# Fitting a nanobody to a DUF86 domain-containing protein

The surface this nanobody covers on its target, a DUF86 domain-containing protein from Methanoregula sp., has two parts. One is the end of a helix running into a short, largely hydrophobic loop. The other is a helix near the C-terminus, where proline and leucines give way to glutamates.

Target sequence: MSGRNTLELIHGILTEITKVSRLIEGYQYEDFYRDEQTYTMVTGCIRNLDTMARQMPTIIQVKYALLPWKELAALEEEVAHADTVTRPGVIWRICTETLPRIQPLVENLIEELEK

Starting nanobody: QVQLVESGGGLVQPGGSLRLSCAASGFTDSIKVMAWFRQAPGKEREGVSWLLLKGDVPTYVDSVKDRFTISRHNANNTVYLQMNMLKPEDTAIYYCAAALSIGNVLYPDAYDYWGQGTQVTVSS

Modelled complex:
């Protein structure tokens, strides 16, 4: 039961990461901050990632410590601490740098747990 | 079986640089993580850096972040540790290790294969 819930959380994390990738496909930064609908959807994905990372059981976070659980659980705080002028840039960096770096880690974990 | 052979250790002055190599041979297809551990005299073996091979994702302990870089050459299963801005506190035997799983890999017990170690001495 708890193993299935953990795997569902991890798949959810990957789903949100890939959704962000699709939403910004082909964008430059200027395209992103001008697109209010995409901006709102991406912000929602970041919130969902933060929530799912916070729900990850401590024993899983300790066992798979190569994954940056604390970084994922801090995404919304990072966005919230940015002022109105810098916030779109912070979100863009999350989408184009942070999440792509984390994606293979999540994929490795799914592969490990499903074997 | 897998064999790991470290090289590149030596004597260097504070502020200097060294590049360690770990050549992996044998049946290496199952390796998930390659890591560097170190052991200073009188201390326990501690983790330094980890490389998740699928995706080439590096991790570092805070004390070496910004000074050390772990990498590999994809053609020959050789993992490197570039060590810059070396300090006397970095003096240790450096060990290469390989794990077949990504669980608990911050700790030595998770590792299935170990090299014999290479000495790094940082002294003026």
């Amino acid at each position: 039961m708890s193993g299935r819930n953990t795997l569902e959380l991890i798949h959810g994390i990957l789903t949100e990461i890939t959704k962000v990738s699709r939403l910004i496909e082909g964008y430059q930064y200027e395209d992103f901050y001008r697109d209010e609908q995409t901006y709102t959807m991406v912000t929602g994905c970041i919130r969902n990632l933060d929530t799912m990372a916070r729900q990850m059981p401590t024993i899983i976070q300790v066992k798979y410590a190569l994954l940056p659980w604390k970084e994922l659980a801090a995404l919304e705080e990072e966005v919230a601490h940015a002022d109105t002028v810098t916030r779109p840039g912070v979100i863009w960096r999350i989408c184009t740098e942070t999440l792509p770096r984390i994606q293979p880690l999540v994929e490795n974990l799914i592969e490990e747990l499903e074997k | 079986q897998v064999q790991l052979v470290e090289s590149g250790g030596g004597l260097v002055q504070p502020g200097g640089s060294l590049r360690l190599s770990c050549a992996a041979s044998g049946f290496t297809d199952s390796i998930k993580v390659m890591a560097w551990f170190r052991q200073a005299p009188g201390k326990e073996r501690e983790g330094v850096s980890w490389l998740l091979l699928k995706g080439d994702v590096p991790t570092y302990v805070d004390s070496v972040k910004d000074r050390f870089t772990i990498s590999r050459h994809n053609a020959n299963n050789t993992v490197y540790l570039q060590m810059n801005m070396l300090k006397p506190e970095d003096t240790a035997i450096y060990y290469c290790a390989a794990a077949l799983s990504i669980g608990n890999v911050l700790y030595p017990d998770a590792y299935d294969y170990w090299g014999q170690g290479t000495q790094v001495t940082v002294s003026s």

Residues are numbered sequentially along each chain, not by an antibody scheme. The binder's CDR2 region reaches from target L66 in the loop to P104, L105, N108 and E111 on the helix. Its CDR3 spans target K63 through L66 and also meets N108, L109 and E112.

Each round makes one or more swaps in the baseline, the best design so far. All structures and changes in binding here are computed predictions, not measurements.

Round 1. What would you expect from L52→V/G103→D? Prediction: roughly unchanged binding. In CDR2, the shorter valine keeps target L105 but trades N108 for L66. In CDR3, aspartate rests against target K63 and Y64, which glycine only grazes, and forms a salt bridge with K63. It also sits near the negative charge of target E112, so gains and costs may cancel. Neither swap is kept.

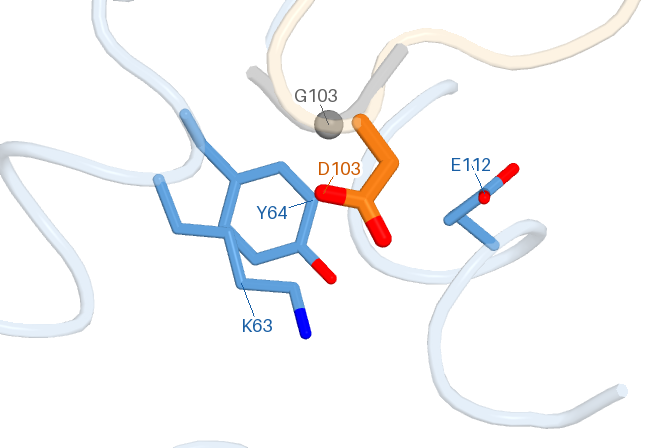
G103→D beside target K63, Y64 and E112, with the old side chain in gray, the new one in orange and target residues in blue. Throughout, dashed lines are the polar contacts of just the one model drawn; only those that persist from model to model count as bonds in the text.

Round 2. What happens when the binder carries N104→T? Prediction: binding probably stays level. This CDR3 residue makes a backbone-to-backbone hydrogen bond with target K63, which threonine preserves. Added contact with K63 and a new backbone hydrogen bond from binder I102 to target E112 bring no clear benefit, and N104 stays.

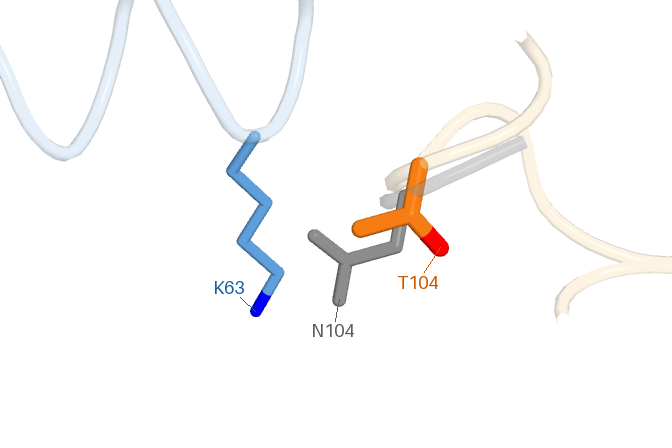
N104→T next to target K63.

Round 3. Is L52→F a good idea or a bad one? Prediction: neither, really, as binding holds steady. Leucine touches target L105 and N108, while phenylalanine keeps L105 and turns toward L66 and L67. The ring seems to exchange one set of contacts for another of similar worth, so the baseline stands.

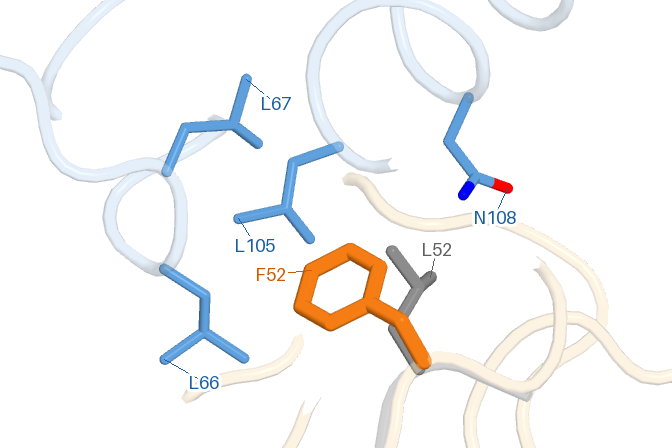
L52→F among target L66, L67, L105 and N108.

Round 4. After G103→A, does the binder hold the target more or less tightly? Prediction: more tightly, it seems. Glycine only skims target K63, Y64 and E112, whereas alanine's methyl group settles against K63 and Y64. It plausibly fills a small gap without the charge that aspartate brings near E112, and it may also steady CDR3. A103 joins the baseline.

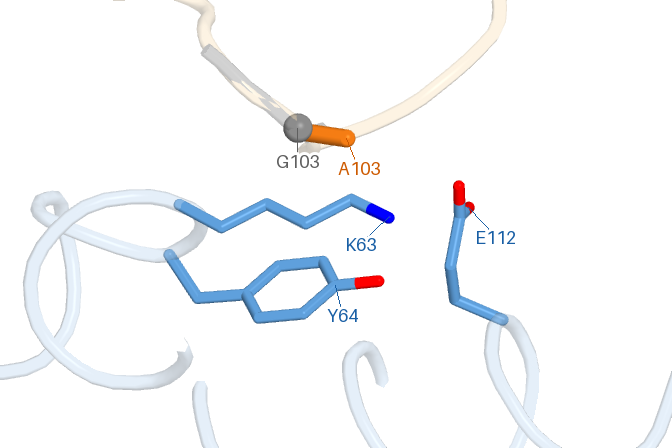
G103→A with target K63, Y64 and E112.

Round 5. What should we expect from S101→Y? Prediction: weaker binding, likely. The small CDR3 serine donates a hydrogen bond to target E112, and tyrosine merely leans on that glutamate. Binder I102 and A103 gain backbone hydrogen bonds to E112, but I102 loses its packing there. The ring probably carries its hydroxyl too far out to replace serine's and disturbs its neighbors. S101 stays.

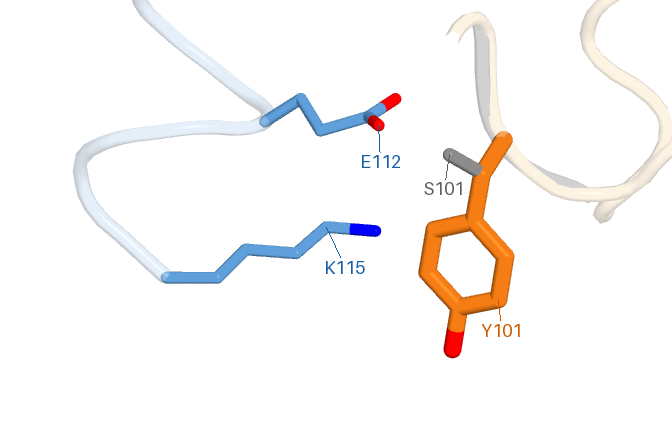
S101→Y near target E112 and K115.

Round 6. What does L106→R do to binding? Prediction: probably very little. Both leucine and arginine lie against target A65 from this CDR3 position. Arginine's long hydrocarbon stem can presumably stand in for leucine, while its charge finds no partner. The swap is dropped.

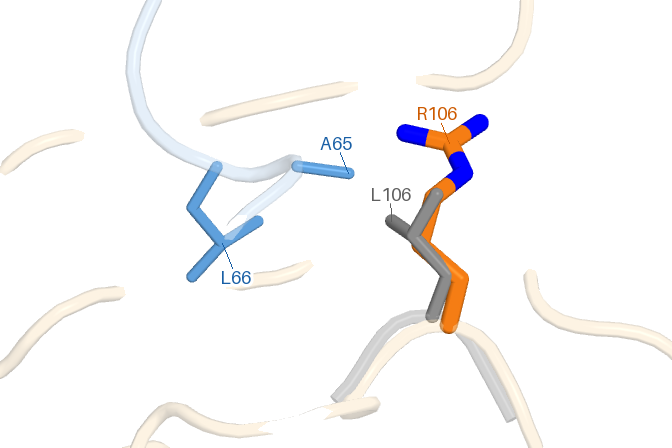
L106→R beside target A65 and L66.

Round 7. How about V33→T/L52→Y, good idea or bad? Prediction: bad idea, as binding drops sharply. In CDR1, valine presses on target L66, which the more polar threonine hardly reaches. Tyrosine at 52 keeps target L105 and N108 and adds L66. Both swaps bring a hydroxyl toward a hydrophobic patch, where shedding water may be costly, but their effects cannot be separated. Neither is kept.

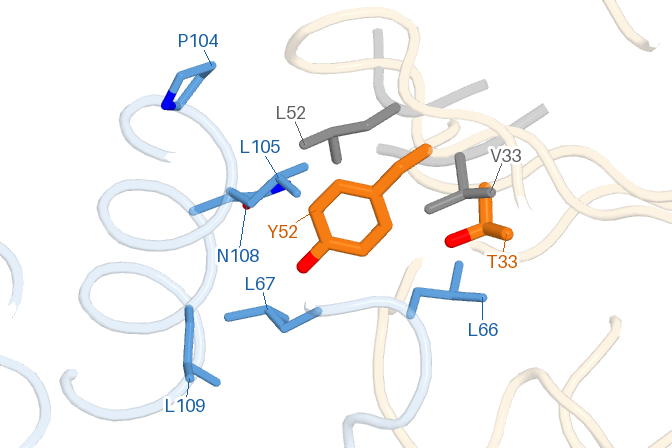
V33→T/L52→Y with target L66, L67, P104, L105, N108 and L109.

Round 8. With I102→L, is the grip tighter or looser? Prediction: tighter, apparently. Like isoleucine, this CDR3 leucine nestles among target Y64, N108, L109 and E112, and its backbone now hydrogen-bonds to E112. Binder K32 also gains a salt bridge with E112, and binder L52 reaches target P104. The same backbone bond appears without benefit in round 2, so leucine's different branching may simply fit the site better. L102 is carried forward.

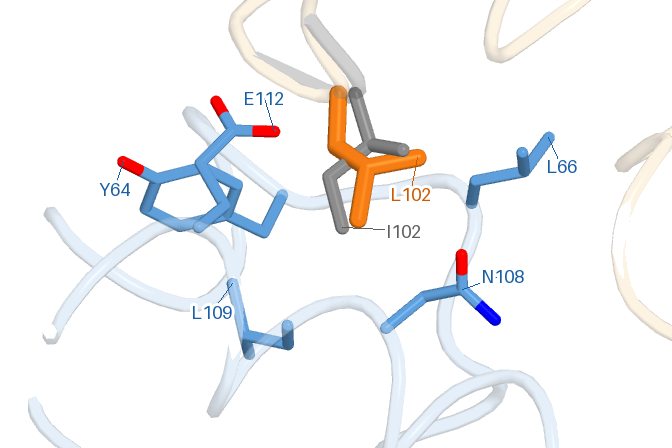
I102→L among target Y64, L66, N108, L109 and E112.

Round 9. What would you expect if the binder took on N104→E? Prediction: about the same binding. Glutamate retains the backbone hydrogen bond with target K63 and adds some packing against it. Despite the opposite charges, no salt bridge appears. The baseline keeps N104.

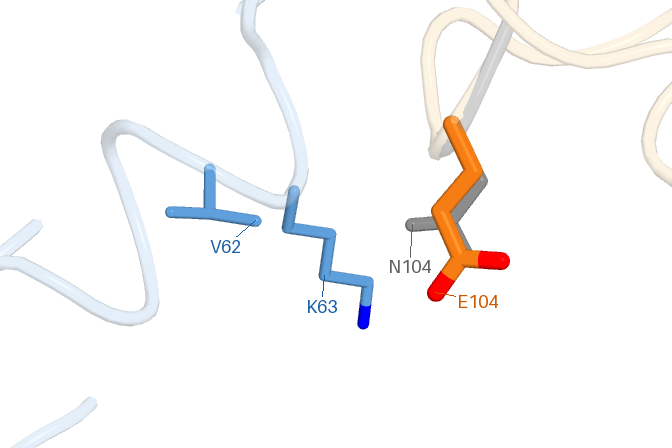
N104→E beside target V62 and K63.

Round 10. What happens when N104→G removes that side chain? Prediction: binding probably stays where it is. Even glycine maintains the backbone hydrogen bond with target K63. Together with threonine and glutamate, this suggests that the main chain does the work at this position. The baseline is unchanged.

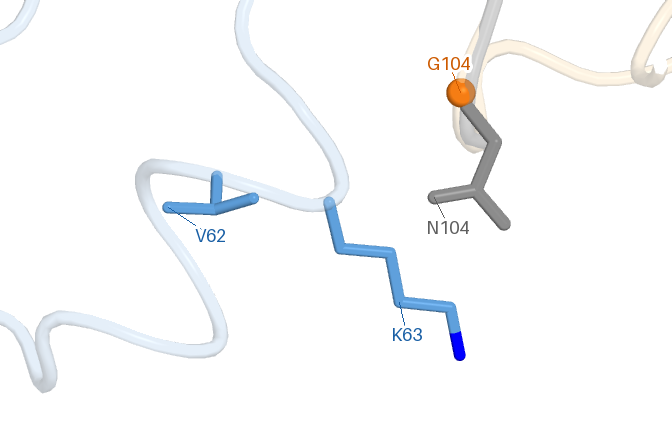
N104→G beside target V62 and K63.

Round 11. Is G55→P a good or a bad move? Prediction: neither, as binding holds steady. This CDR2 glycine only brushes target P104, while proline sits against both P104 and L105. However, binder L52 loses touch with target P104 and N108, and binder K54 stops packing against N108. The new contacts seem to come at the neighbors' expense, and G55 stays.

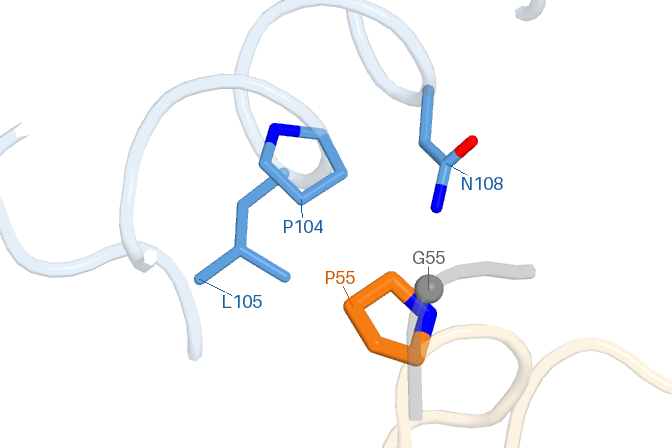
G55→P near target P104, L105 and N108.

Round 12. After S101→T, is binding stronger or weaker? Prediction: apparently neither. Threonine makes the same hydrogen bond to target E112 that serine does. Set beside tyrosine in round 5, this points to a need for a hydroxyl close to the backbone. The baseline retains serine.

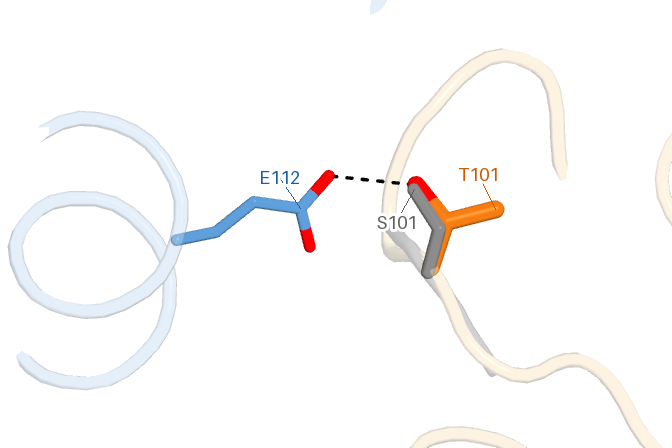
S101→T next to target E112.

Round 13. What would you expect of K54→N? Prediction: roughly unchanged binding. This CDR2 position keeps its backbone hydrogen bond to target N108, and lysine's salt bridge with target E111 becomes a hydrogen bond. Packing shifts too: binder L52 loses target P104 and L105, binder L102 loses L109, and binder T59 picks up L105. A neutral polar partner appears to be enough for E111, but the swap is not kept.

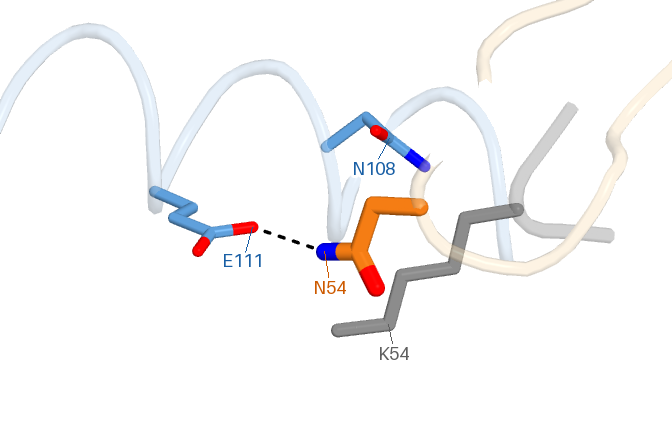
K54→N with target N108 and E111.

Round 14. What happens when the binder carries D56→G/A103→G? Prediction: binding probably deteriorates. Position 56 in CDR2 has no lasting contact with the target as either residue. Glycine at 103 gives up alanine's fit against target K63 and Y64, and binder S101 loses its hydrogen bond to target E112. Round 4 makes the missing methyl the likely cause, though G56 may contribute. Both swaps are discarded.

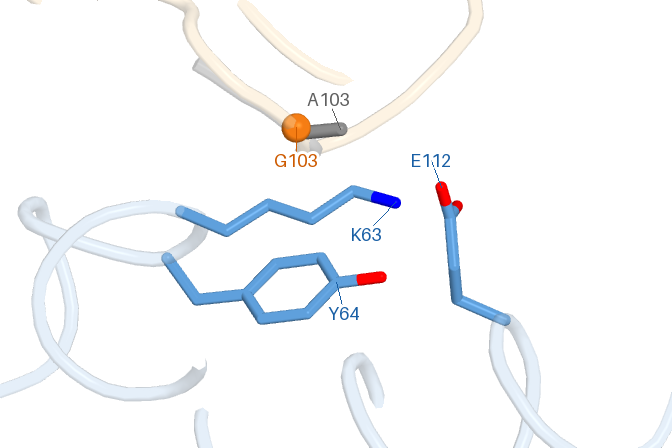
A103→G with target K63, Y64 and E112.

Round 15. And D56→N/A110→G, good idea or bad? Prediction: good idea, as affinity rises. Neither position 56 in CDR2 nor 110 in CDR3 touches the target consistently, before or after. Elsewhere, binder L106 gains contact with target L66, while binder K54 loses its packing on N108. These contacts do not explain the result, and neither swap can take the credit alone. Both enter the baseline.

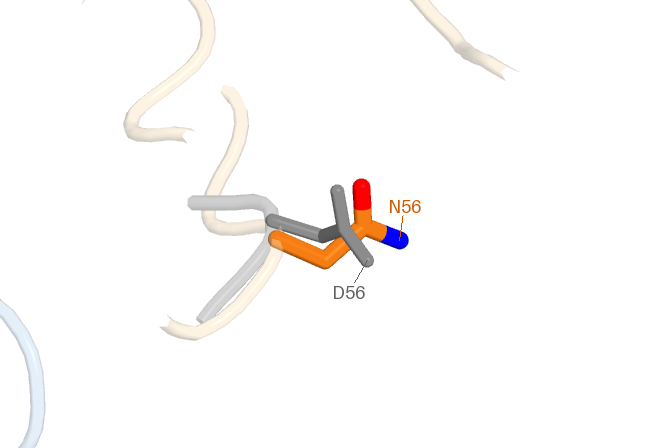
D56→N, with no target residue close enough to be drawn.

Round 16. After V57→S/L106→R, does the binder hold on more or less tightly? Prediction: far less tightly, it seems. In CDR2, valine covers target P104 and L105, which the smaller, polar serine scarcely meets. Arginine at 106 keeps target A65 but loses L66. Its neutral showing in round 6 casts suspicion on the serine, although that earlier baseline has no contact between L106 and target L66 to lose. Neither swap is kept.

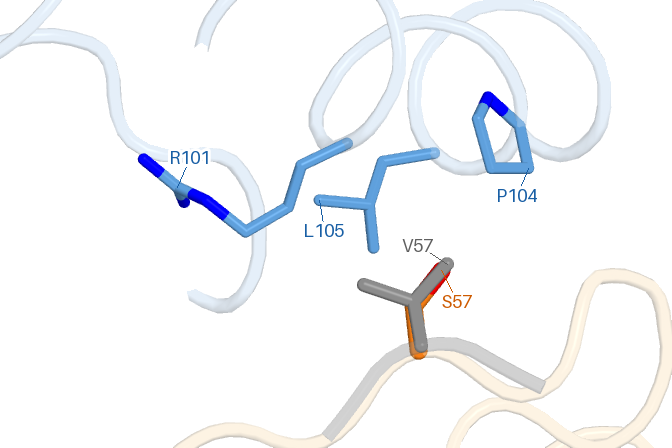
V57→S near target R101, P104 and L105.

Round 17. What would you expect from L52→P/L102→G? Prediction: much weaker binding, likely. Glycine vacates leucine's place among target Y64, N108, L109 and E112. Proline at 52 keeps target L105 and gains L66, but leaves P104 and N108. Binder K54 also loses its bonds to target N108 and E111, and binder V57 slips off P104. An emptied site and a distorted CDR2 could both contribute, and the baseline stands.

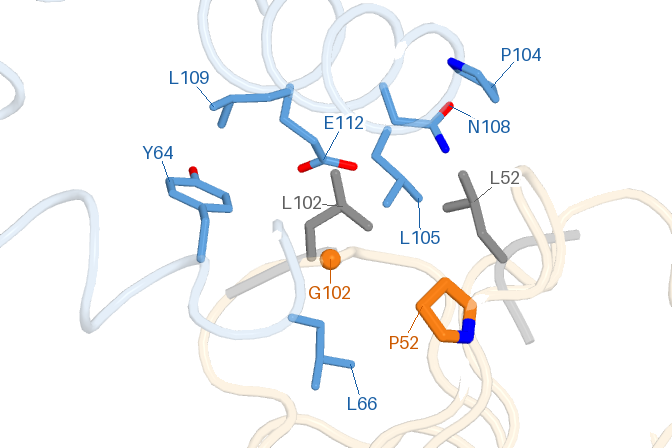
L52→P/L102→G with target Y64, L66, P104, L105, N108, L109 and E112.

The best design overall comes from round 15 and carries D56→N/I102→L/G103→A/A110→G. It is predicted to bind far better than the starting nanobody, and its interface is modelled with confidence.

Final nanobody: QVQLVESGGGLVQPGGSLRLSCAASGFTDSIKVMAWFRQAPGKEREGVSWLLLKGNVPTYVDSVKDRFTISRHNANNTVYLQMNMLKPEDTAIYYCAAALSLANVLYPDGYDYWGQGTQVTVSS

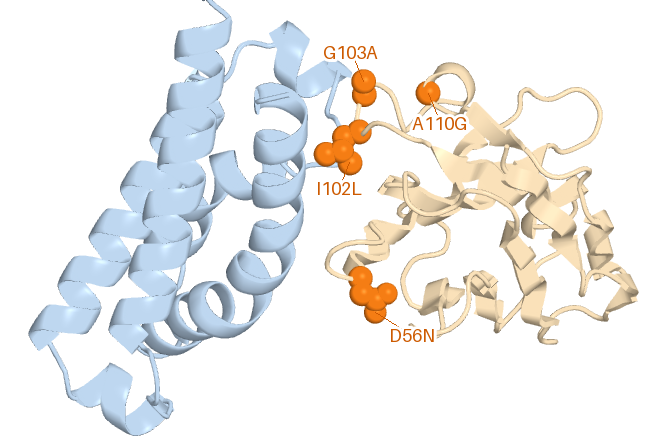
The whole final complex, with the target in pale blue, the binder in pale orange and side chains that differ from the start as orange spheres.

So what does this target want? In CDR3, the predictions favor leucine at 102 among target Y64, N108, L109 and E112, alanine at 103 against K63, and serine or threonine at 101 to hydrogen-bond with E112. Binder position 104 pairs with target K63 through its backbone and accepts varied side chains.

Around CDR2, the favored design has hydrophobic L52 and V57 over target P104 and L105, while either lysine or asparagine at 54 can serve target E111. Binder W50, T59 and V105, none of them varied here, join L106 in covering target L66. Binder N56 and G110 are favored as a pair, for reasons the contacts leave open.

The predictions argue against a bulky ring at 101 and glycine at 103. On the less direct evidence of paired swaps, they also advise against stripping the side chain from 102, putting proline at 52, or bringing hydroxyl groups to the target's hydrophobic patch from binder positions 33, 52 and 57.